# Mutating a minibinder against an Acidobacteriota peptidase S9 protein

The target was a peptidase S9 prolyl oligopeptidase catalytic domain-containing protein from an Acidobacteriota bacterium.

Target sequence: MVVSPIAPANHFFFERGADAIFPEFLDQILRDYNIQDGKLHIAGASNGGLSAFHIAAMYPQYFRSVTGFPGYLHDESESKINALKPLCIYIHVGERDVEWLTPIERQSELLKQKGLHVHFIIEPDQGHGIQTLAGEGAHRLFDQIEQAARGCS

Starting binder: MRLRFRDAARVASSGDVELVRVGILDDDVRLLVVVRPLPDGSDRVYVFIVPFDSDEEEDRFESLFS

Modelled complex:
Amino acid sequence: MVVSPIAPANHFFFERGADAIFPEFLDQILRDYNIQDGKLHIAGASNGGLSAFHIAAMYPQYFRSVTGFPGYLHDESESKINALKPLCIYIHVGERDVEWLTPIERQSELLKQKGLHVHFIIEPDQGHGIQTLAGEGAHRLFDQIEQAARGCS
Amino acid sequence: MRLRFRDAARVASSGDVELVRVGILDDDVRLLVVVRPLPDGSDRVYVFIVPFDSDEEEDRFESLFS
Repeated sequence: MVVSPIAPANHFFFERGADAIFPEFLDQILRDYNIQDGKLHIAGASNGGLSAFHIAAMYPQYFRSVTGFPGYLHDESESKINALKPLCIYIHVGERDVEWLTPIERQSELLKQKGLHVHFIIEPDQGHGIQTLAGEGAHRLFDQIEQAARGCS
Repeated sequence: MRLRFRDAARVASSGDVELVRVGILDDDVRLLVVVRPLPDGSDRVYVFIVPFDSDEEEDRFESLFS
């Protein structure tokens, strides 16, 4: 039995207002480093993936890409979807992770139909923890994000 | 509500130098900032969001850099 982290996913959307201080944090990064093209790349897994999409949609001006492994956009309002249009969107989900696969598959289709730059990958024989993206497989995430820095295609 | 930084050990699995910083938002969410210097003198910066109640998730994110 999985003590499901899916049921409490809403608790990781910065319910206590931590999302409001993100611009100060991101501005400090932009000051501290000579950022390629002035854009950051945000990513996360599970509730961190939902959080990454939330922040990317709230402050899209900071980012070139958003990646969930797994993760997707919880708030499908028109304004939030439109906010992600300039970004390269990467979504990974495990084939056996049915509770996350179902909504992610639906959303990936929706976002593609709306013209967003979505790259959706189902990871064979993986559950909620995607082990094929860890260890030696981690290069797959960084290689994918490097493609975003060269243009979403 | 408070943002704190602490420097974390950097891990370079491909030979590139990466700087890792950990930010803690309101004790619930950790931010993992990875910096990859590029040959042209600019930096590529990744922000990973790791919920604080997921020490296992933090270990998983750290393994991405091993």

All structures and binding effects here were computed, not measured, so experiments might disagree.

## Candidate 1: valine 47 to tyrosine, isoleucine 49 to arginine, serine 63 to asparagine

Binder Val47 and Ile49 paired with the target's His41–Ala43 backbone, with Val47 against target Phe25 and Ile49 against Phe14, Gly48, Ser51 and Ala52. Binder Ser63 grazed target Ala134 and Gly135. The mutations were predicted to diminish binding severely, so the starting design remained the parent. No reliable complex emerged, perhaps because bulk and charge had entered a snug, largely nonpolar site.

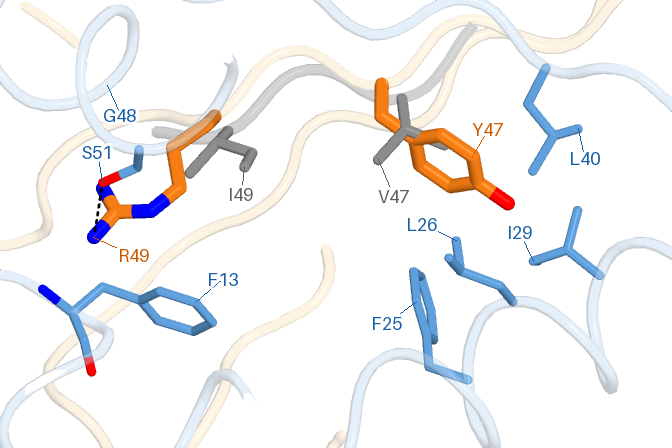
Isoleucine 49 to arginine and valine 47 to tyrosine near target Phe13, Phe25 and Leu40, with old side chains gray, new ones orange and target residues blue. Only one of the repeated predictions is pictured each time, with dashes for its possible hydrogen bonds; a bond that most other predictions lack is treated as absent in the text.

## Candidate 2: phenylalanine 5 to threonine, valine 50 to leucine

Binder Phe5 rested on target Phe25, while Val50 had no lasting contact. This pair was predicted to boost binding and was carried forward. Neither new side chain touched the target consistently, leaving the gain unexplained.

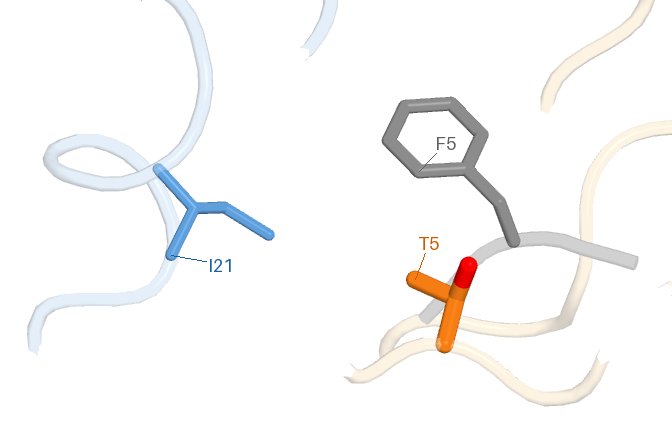
Phenylalanine 5 to threonine near target Ile21, with the old binder overlaid on the new pose.

## Candidate 3: leucine 3 to alanine, valine 20 to asparagine, valine 47 to proline

Binder Leu3 touched target Phe25, Val20 brushed Tyr33, and Val47 made backbone hydrogen bonds to His41 and Ala43. The set was predicted to be harmful and was dropped. Asn20 hydrogen-bonded to target Tyr33 and Pro47 met Leu40 and Ile42, but Ala3 lost contact. The bond to target His41 also vanished, probably because proline has no backbone NH to donate.

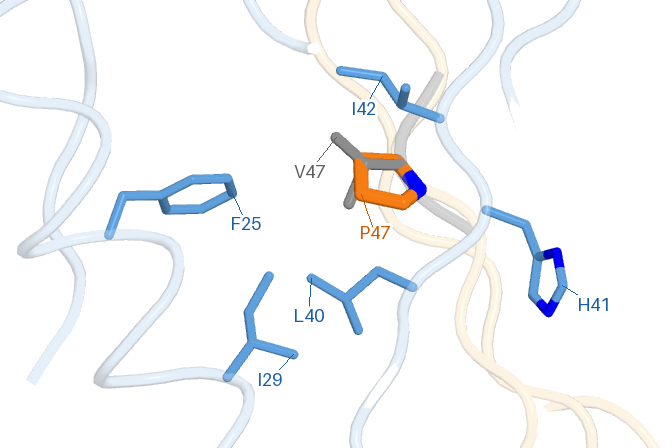
Valine 47 to proline beside target Leu40, His41 and Ile42.

## Candidate 4: leucine 3 to alanine, phenylalanine 48 to tyrosine, leucine 64 to isoleucine

Binder Leu3 lay against target Phe25, Phe48 against Ala43, Phe69 and Phe142, and Leu64 against Gly135 and Ala138. Predicted binding diminished, and the parent stayed. Tyr48 traded target Phe142 for Gly44, Ile64 reached Phe142, and Ala3 only skimmed Ile21 and Phe25. Both candidates with Ala3 fared worse, hinting that leucine's reach mattered, though neither isolated it.

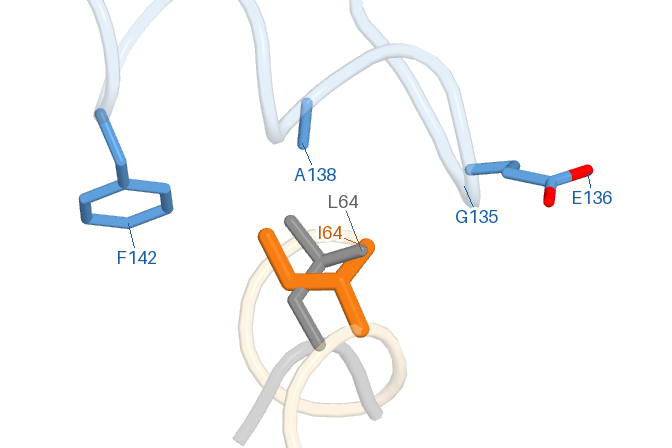
Leucine 64 to isoleucine near target Gly135, Ala138 and Phe142.

## Candidate 5: aspartate 16 to arginine, valine 17 to tryptophan, proline 51 to isoleucine

Binder Asp16 and Val17 had no stable contacts, and Pro51 grazed target Phe13, Ala45 and Gly48. Together the mutations were predicted to be helpful, giving a new parent.

The binder shifted position. Arg16 formed a salt bridge with target Glu146, and Trp17 covered Phe142 and Ile145. Ile51 settled among target Phe13, Ile42, Gly48, Ser51 and Ala52 and bonded to the Ala43 backbone, much as binder Ile49 had originally. Extra nonpolar burial, strand pairing and charge matching could all have contributed.

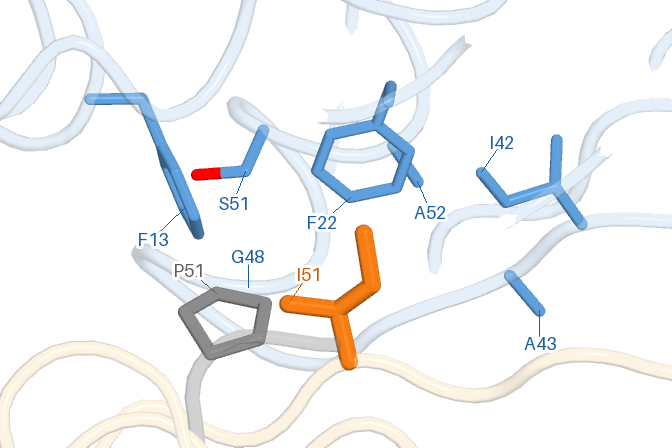
Proline 51 to isoleucine among target Phe13, Ile42 and Ala52, with the old binder overlaid on the new pose.

## Candidate 6: phenylalanine 48 to valine, leucine 64 to threonine

Binder Phe48 touched target His41, Ala43, Phe142 and Ile145, and Leu64 touched Ala138. The pair was predicted to be harmless but no improvement, so it was not kept. Val48 retained only target His41 and Ile145, while Thr64 hydrogen-bonded to the Gly135 backbone, possibly offsetting the lost packing.

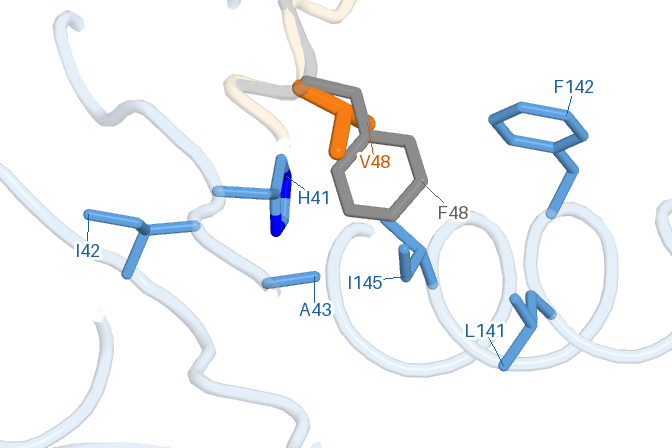
Phenylalanine 48 to valine near target His41, Phe142 and Ile145.

## Candidate 7: serine 13 to leucine, valine 20 to leucine, aspartate 28 to leucine

Of these binder residues, only Val20 even brushed the target, at Tyr33. The three leucines were predicted to diminish binding and were discarded. Leu13 found no partner, while Leu20 and Leu28 merely grazed target Tyr33 and Arg16. Binder Arg21 also lost its salt bridge to target Asp32. The added nonpolar surface apparently had little to bury against.

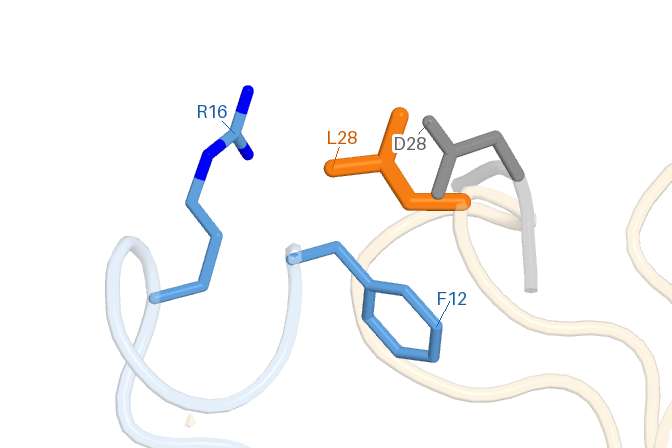
Aspartate 28 to leucine near target Phe12 and Arg16.

## Candidate 8: valine 20 to tyrosine, valine 34 to glycine

Binder Val20 skimmed target Tyr33, and Val34 sat on Phe142. Predicted binding hardly moved, and the parent was retained. Neither replacement held a contact, but new packing elsewhere, including binder Val22 on target Phe25, may have compensated.

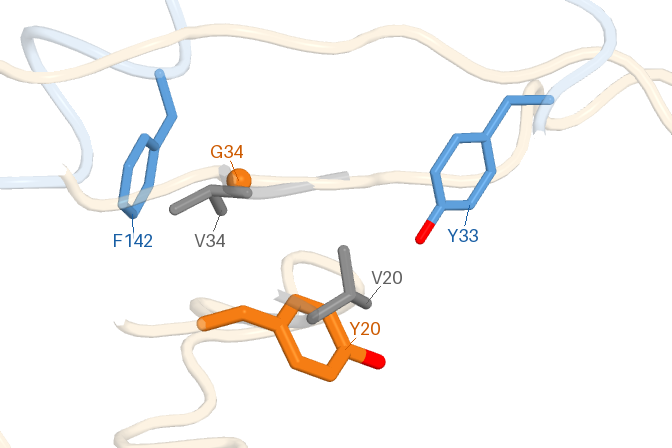
Valine 20 to tyrosine and valine 34 to glycine, with target Tyr33 and Phe142.

## Candidate 9: leucine 25 to glutamate, valine 47 to histidine

Binder Leu25 touched target Phe13, while Val47 now nestled against Ile35 and Leu40 and paired with the His41 backbone. The mutations were predicted to be very harmful and were rejected. The binder moved, Glu25 lost contact, and His47 only brushed target Gln36 and Ala149. Polar groups probably suited these greasy sites poorly, and position 47's backbone pairing was lost too.

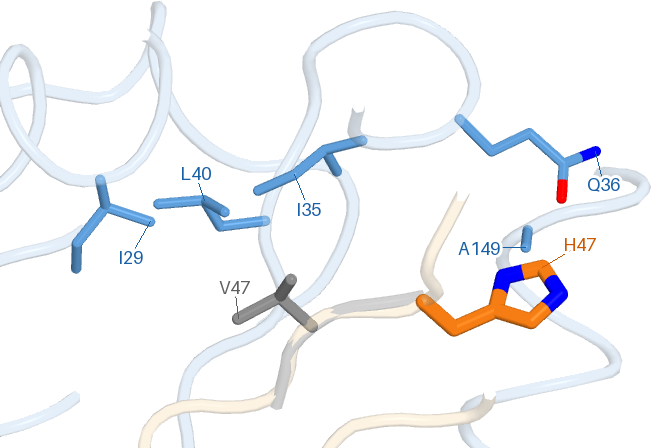
Valine 47 to histidine near target Ile35, Gln36 and Leu40.

## Candidate 10: tyrosine 46 to alanine, phenylalanine 52 to leucine

Binder Tyr46 lay across target Gln36, Glu146 and Ala149, and Phe52 across Ala45 and Phe69. Shrinking both was predicted to be harmless, though not enough to replace the parent. The smaller side chains kept only glancing contacts, suggesting that neither ring was essential.

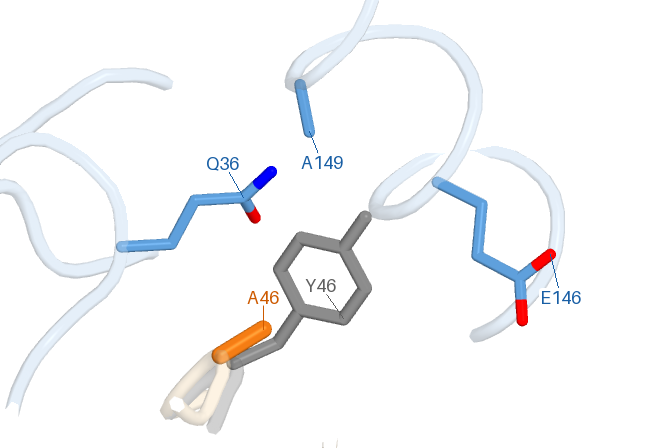
Tyrosine 46 to alanine near target Gln36, Glu146 and Ala149.

## Candidate 11: arginine 16 to glutamine, leucine 64 to isoleucine

Binder Arg16 formed a salt bridge with target Glu146, and Leu64 touched Ala138. The predicted effect was neutral, so the parent stood. Gln16 lost contact, while Ile64 added target Gly135 and Phe142. Either the bridge was worth little or the new packing made up for it.

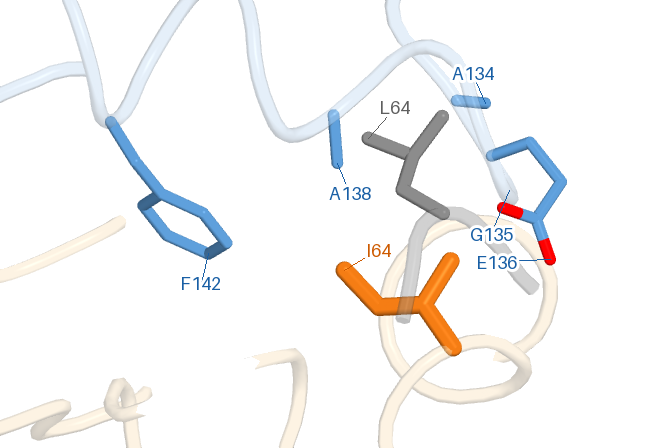
Leucine 64 to isoleucine near target Gly135, Ala138 and Phe142, with the old binder overlaid on the new pose.

## Candidate 12: phenylalanine 48 to tryptophan, isoleucine 51 to methionine

Binder Phe48 lay between target His41, Ala43, Phe142 and Ile145, and Ile51 occupied the pocket around Ile42 and Ala52. These mutations were predicted to leave binding about the same and were not adopted. Trp48 added target Ile42 and Leu141, and Met51 added Phe14 and Phe22. Losses elsewhere, including the salt bridge to target Asp32, may have cancelled any benefit.

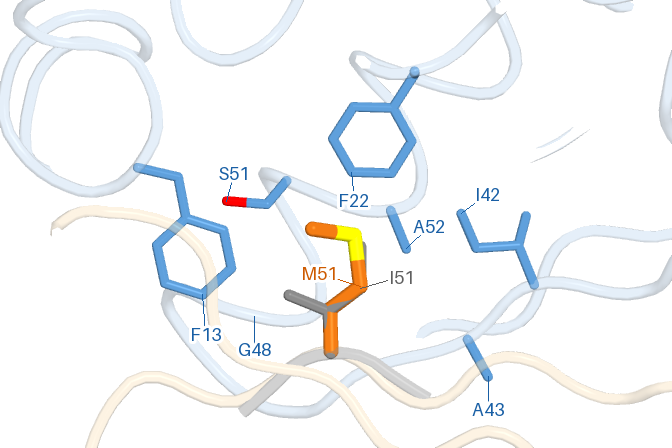
Isoleucine 51 to methionine among target Phe13, Phe22 and Ile42.

## Candidate 13: arginine 21 to leucine, phenylalanine 52 to leucine

Binder Arg21 paired with target Asp32, and Phe52 rested on Ala45 and Phe69. The candidate was predicted to be harmless, without displacing the parent. Leu21 just reached target Phe25, and Leu52 just reached Ala45, so this salt bridge seemed dispensable.

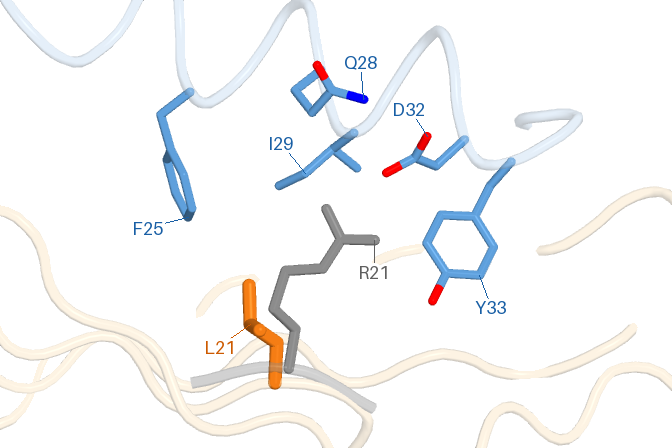
Arginine 21 to leucine near target Phe25 and Asp32.

## Candidate 14: leucine 38 to valine, phenylalanine 65 to asparagine

Binder Leu38 touched target Gln36, and Phe65 touched Phe142. Little changed in predicted binding, and neither mutation was kept. Val38 preserved its contact, whereas Asn65 had none. Other binder residues near target Phe142 may have made Phe65 redundant.

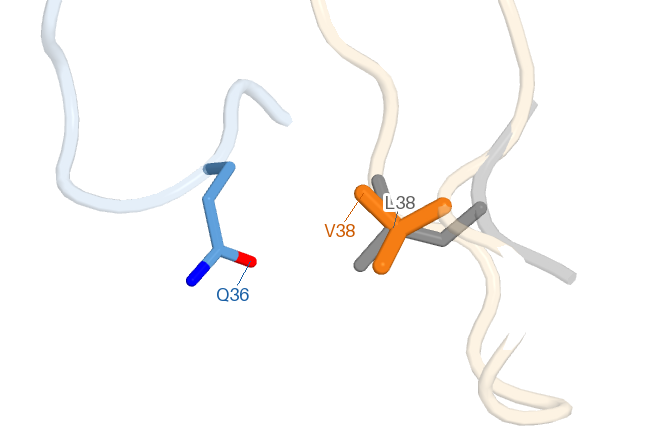
Leucine 38 to valine beside target Gln36.

## Candidate 15: aspartate 28 to glutamate, leucine 38 to arginine

Binder Asp28 had no regular partner, and Leu38 leaned on target Gln36. The mutations were predicted to be harmful and were set aside. Glu28 grazed target Phe13. Arg38 hydrogen-bonded to target Gln36, but binder Arg44 lost its own bond there, so the arginines may have competed.

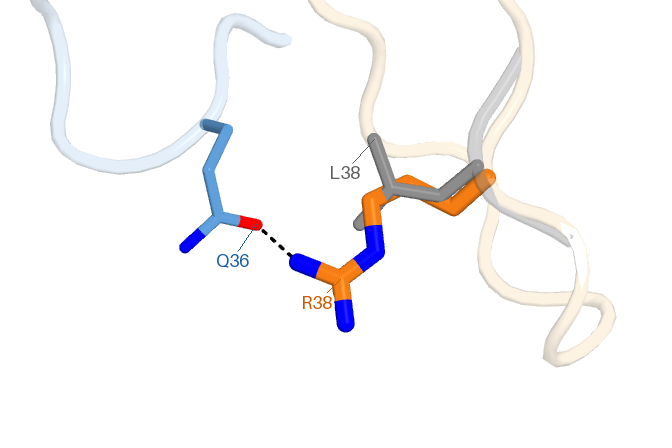
Leucine 38 to arginine beside target Gln36.

## Candidate 16: arginine 60 to glutamate, leucine 64 to lysine

Binder Arg60 brushed target Ala45 and Gln131, while Leu64 sat on Ala138. The parent stayed, as this pair was predicted to diminish binding. Glu60 only skimmed target Gln131, and Lys64 left Ala138 for Ala134 and Gly135. That patch may prefer uncharged side chains, since isoleucine and threonine had been tolerated on this parent.

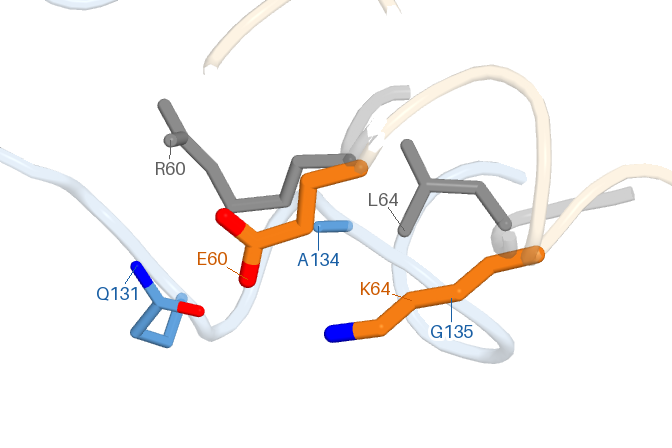
Leucine 64 to lysine and arginine 60 to glutamate near target Gln131, Ala134 and Gly135, with the old binder overlaid on the new pose.

## Candidate 17: arginine 21 to glutamate, valine 47 to arginine

Binder Arg21 paired with target Asp32, and Val47 held Ile35, Leu40 and the His41 backbone. Predicted binding diminished sharply, and both mutations were dropped. The complex could not be modelled with confidence. Arg47 probably forced a long, charged group into a nonpolar site, and Glu21 may have repelled target Asp32.

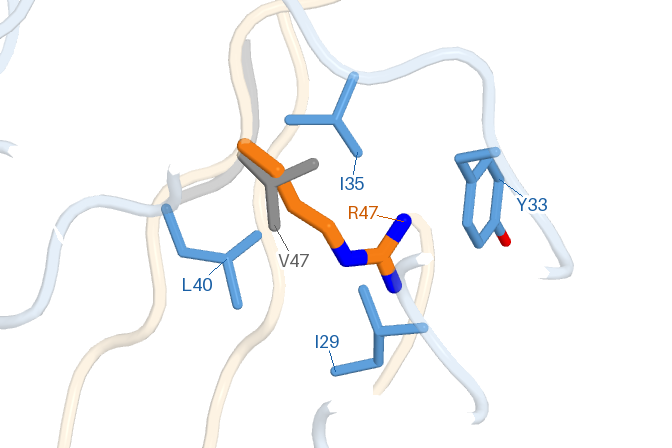
Valine 47 to arginine among target Ile29, Tyr33, Ile35 and Leu40.

## Candidate 18: tryptophan 17 to aspartate, leucine 50 to tyrosine, phenylalanine 52 to glycine

Binder Trp17 covered target Phe142 and Ile145, Leu50 touched Phe69, and Phe52 touched Ala45 and Phe69. The combination was predicted to be harmful, leaving the parent in place. All three positions lost contact and the binder shifted, plausibly because two nonpolar patches were uncovered at once.

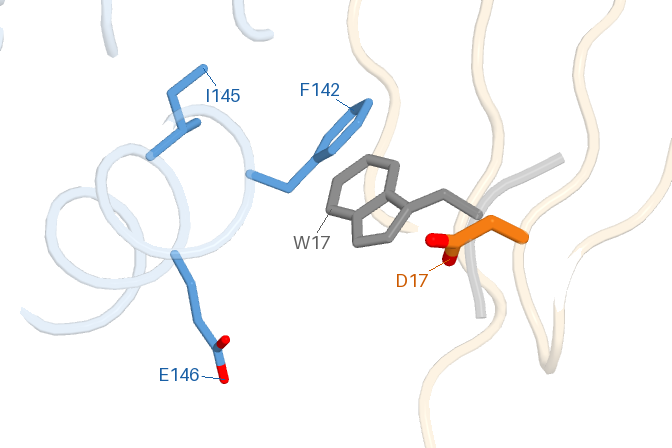
Tryptophan 17 to aspartate near target Phe142, Ile145 and Glu146.

## Candidate 19: valine 34 to phenylalanine, valine 45 to glutamate

Binder Val34 touched target Phe142. Val45 lay against target Tyr33 and Ile35, with backbone bonds to Asn34 and Gln36. The pair was predicted to boost binding and was kept. Phe34 stayed on target Phe142, now joined by binder Ala12. Glu45 gave up the packing but kept both backbone bonds and added a hydrogen bond to the target's Asn34 backbone. Either the larger ring or the extra bond could have helped.

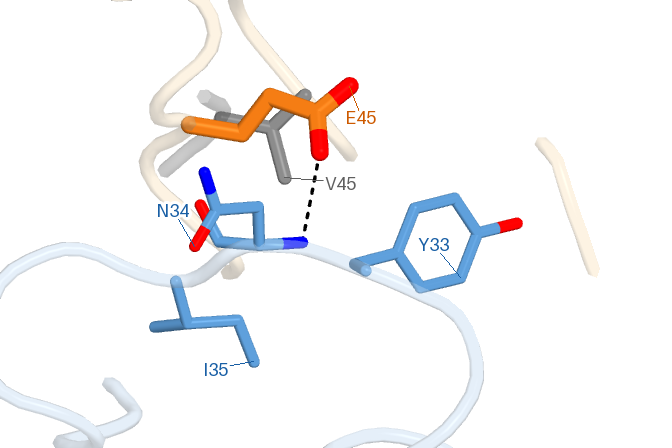
Valine 45 to glutamate beside target Tyr33, Asn34 and Ile35.

## The resulting design

Candidate 19 was the best overall, carrying the mutations of candidates 2, 5 and 19. It had a confidently modelled interface and was predicted to bind far better than the starting design.

Final binder: MRLRTRDAARVASSGRWELVRVGILDDDVRLLVFVRPLPDGSDREYVFILIFDSDEEEDRFESLFS

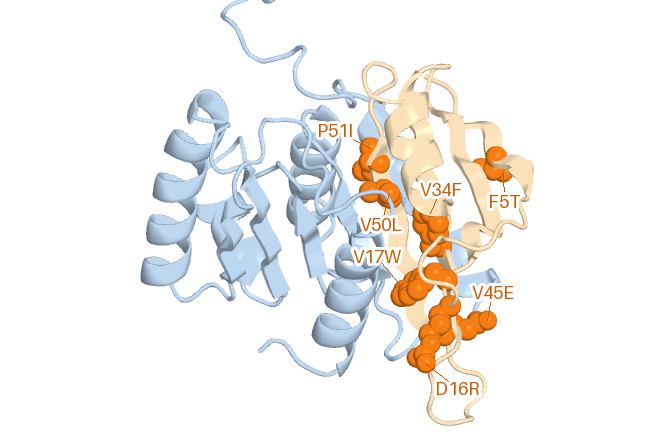
The whole complex, with the target pale blue, the binder pale orange and side chains that differ from the start as orange spheres.

## What this target wants from a binder

The predictions favored a binder strand paired with the target's backbone at Asn34, Gln36, His41 and Ala43, using binder positions 45, 47, 49 and 51. Glutamate suited position 45, while the others favored aliphatic side chains: valine at 47, isoleucine at 49, and isoleucine or methionine at 51. Every candidate replacing Val47 fared worse, although each carried other mutations.

Around that strand, the predictions favored nonpolar cover for target Phe25 from binder Leu3, Leu31 and Val33, for Phe142 from Trp17, Phe34 and Phe48, and for Phe69 from Leu50. Position 48 tolerated both valine and tryptophan, and the salt bridges from binder Arg16 and Arg21 appeared optional.

The predictions argued against proline, rings or charge at binder position 47 and, more tentatively, against charge at 49 or 64, alanine at 3, and stripping several nonpolar contacts at once.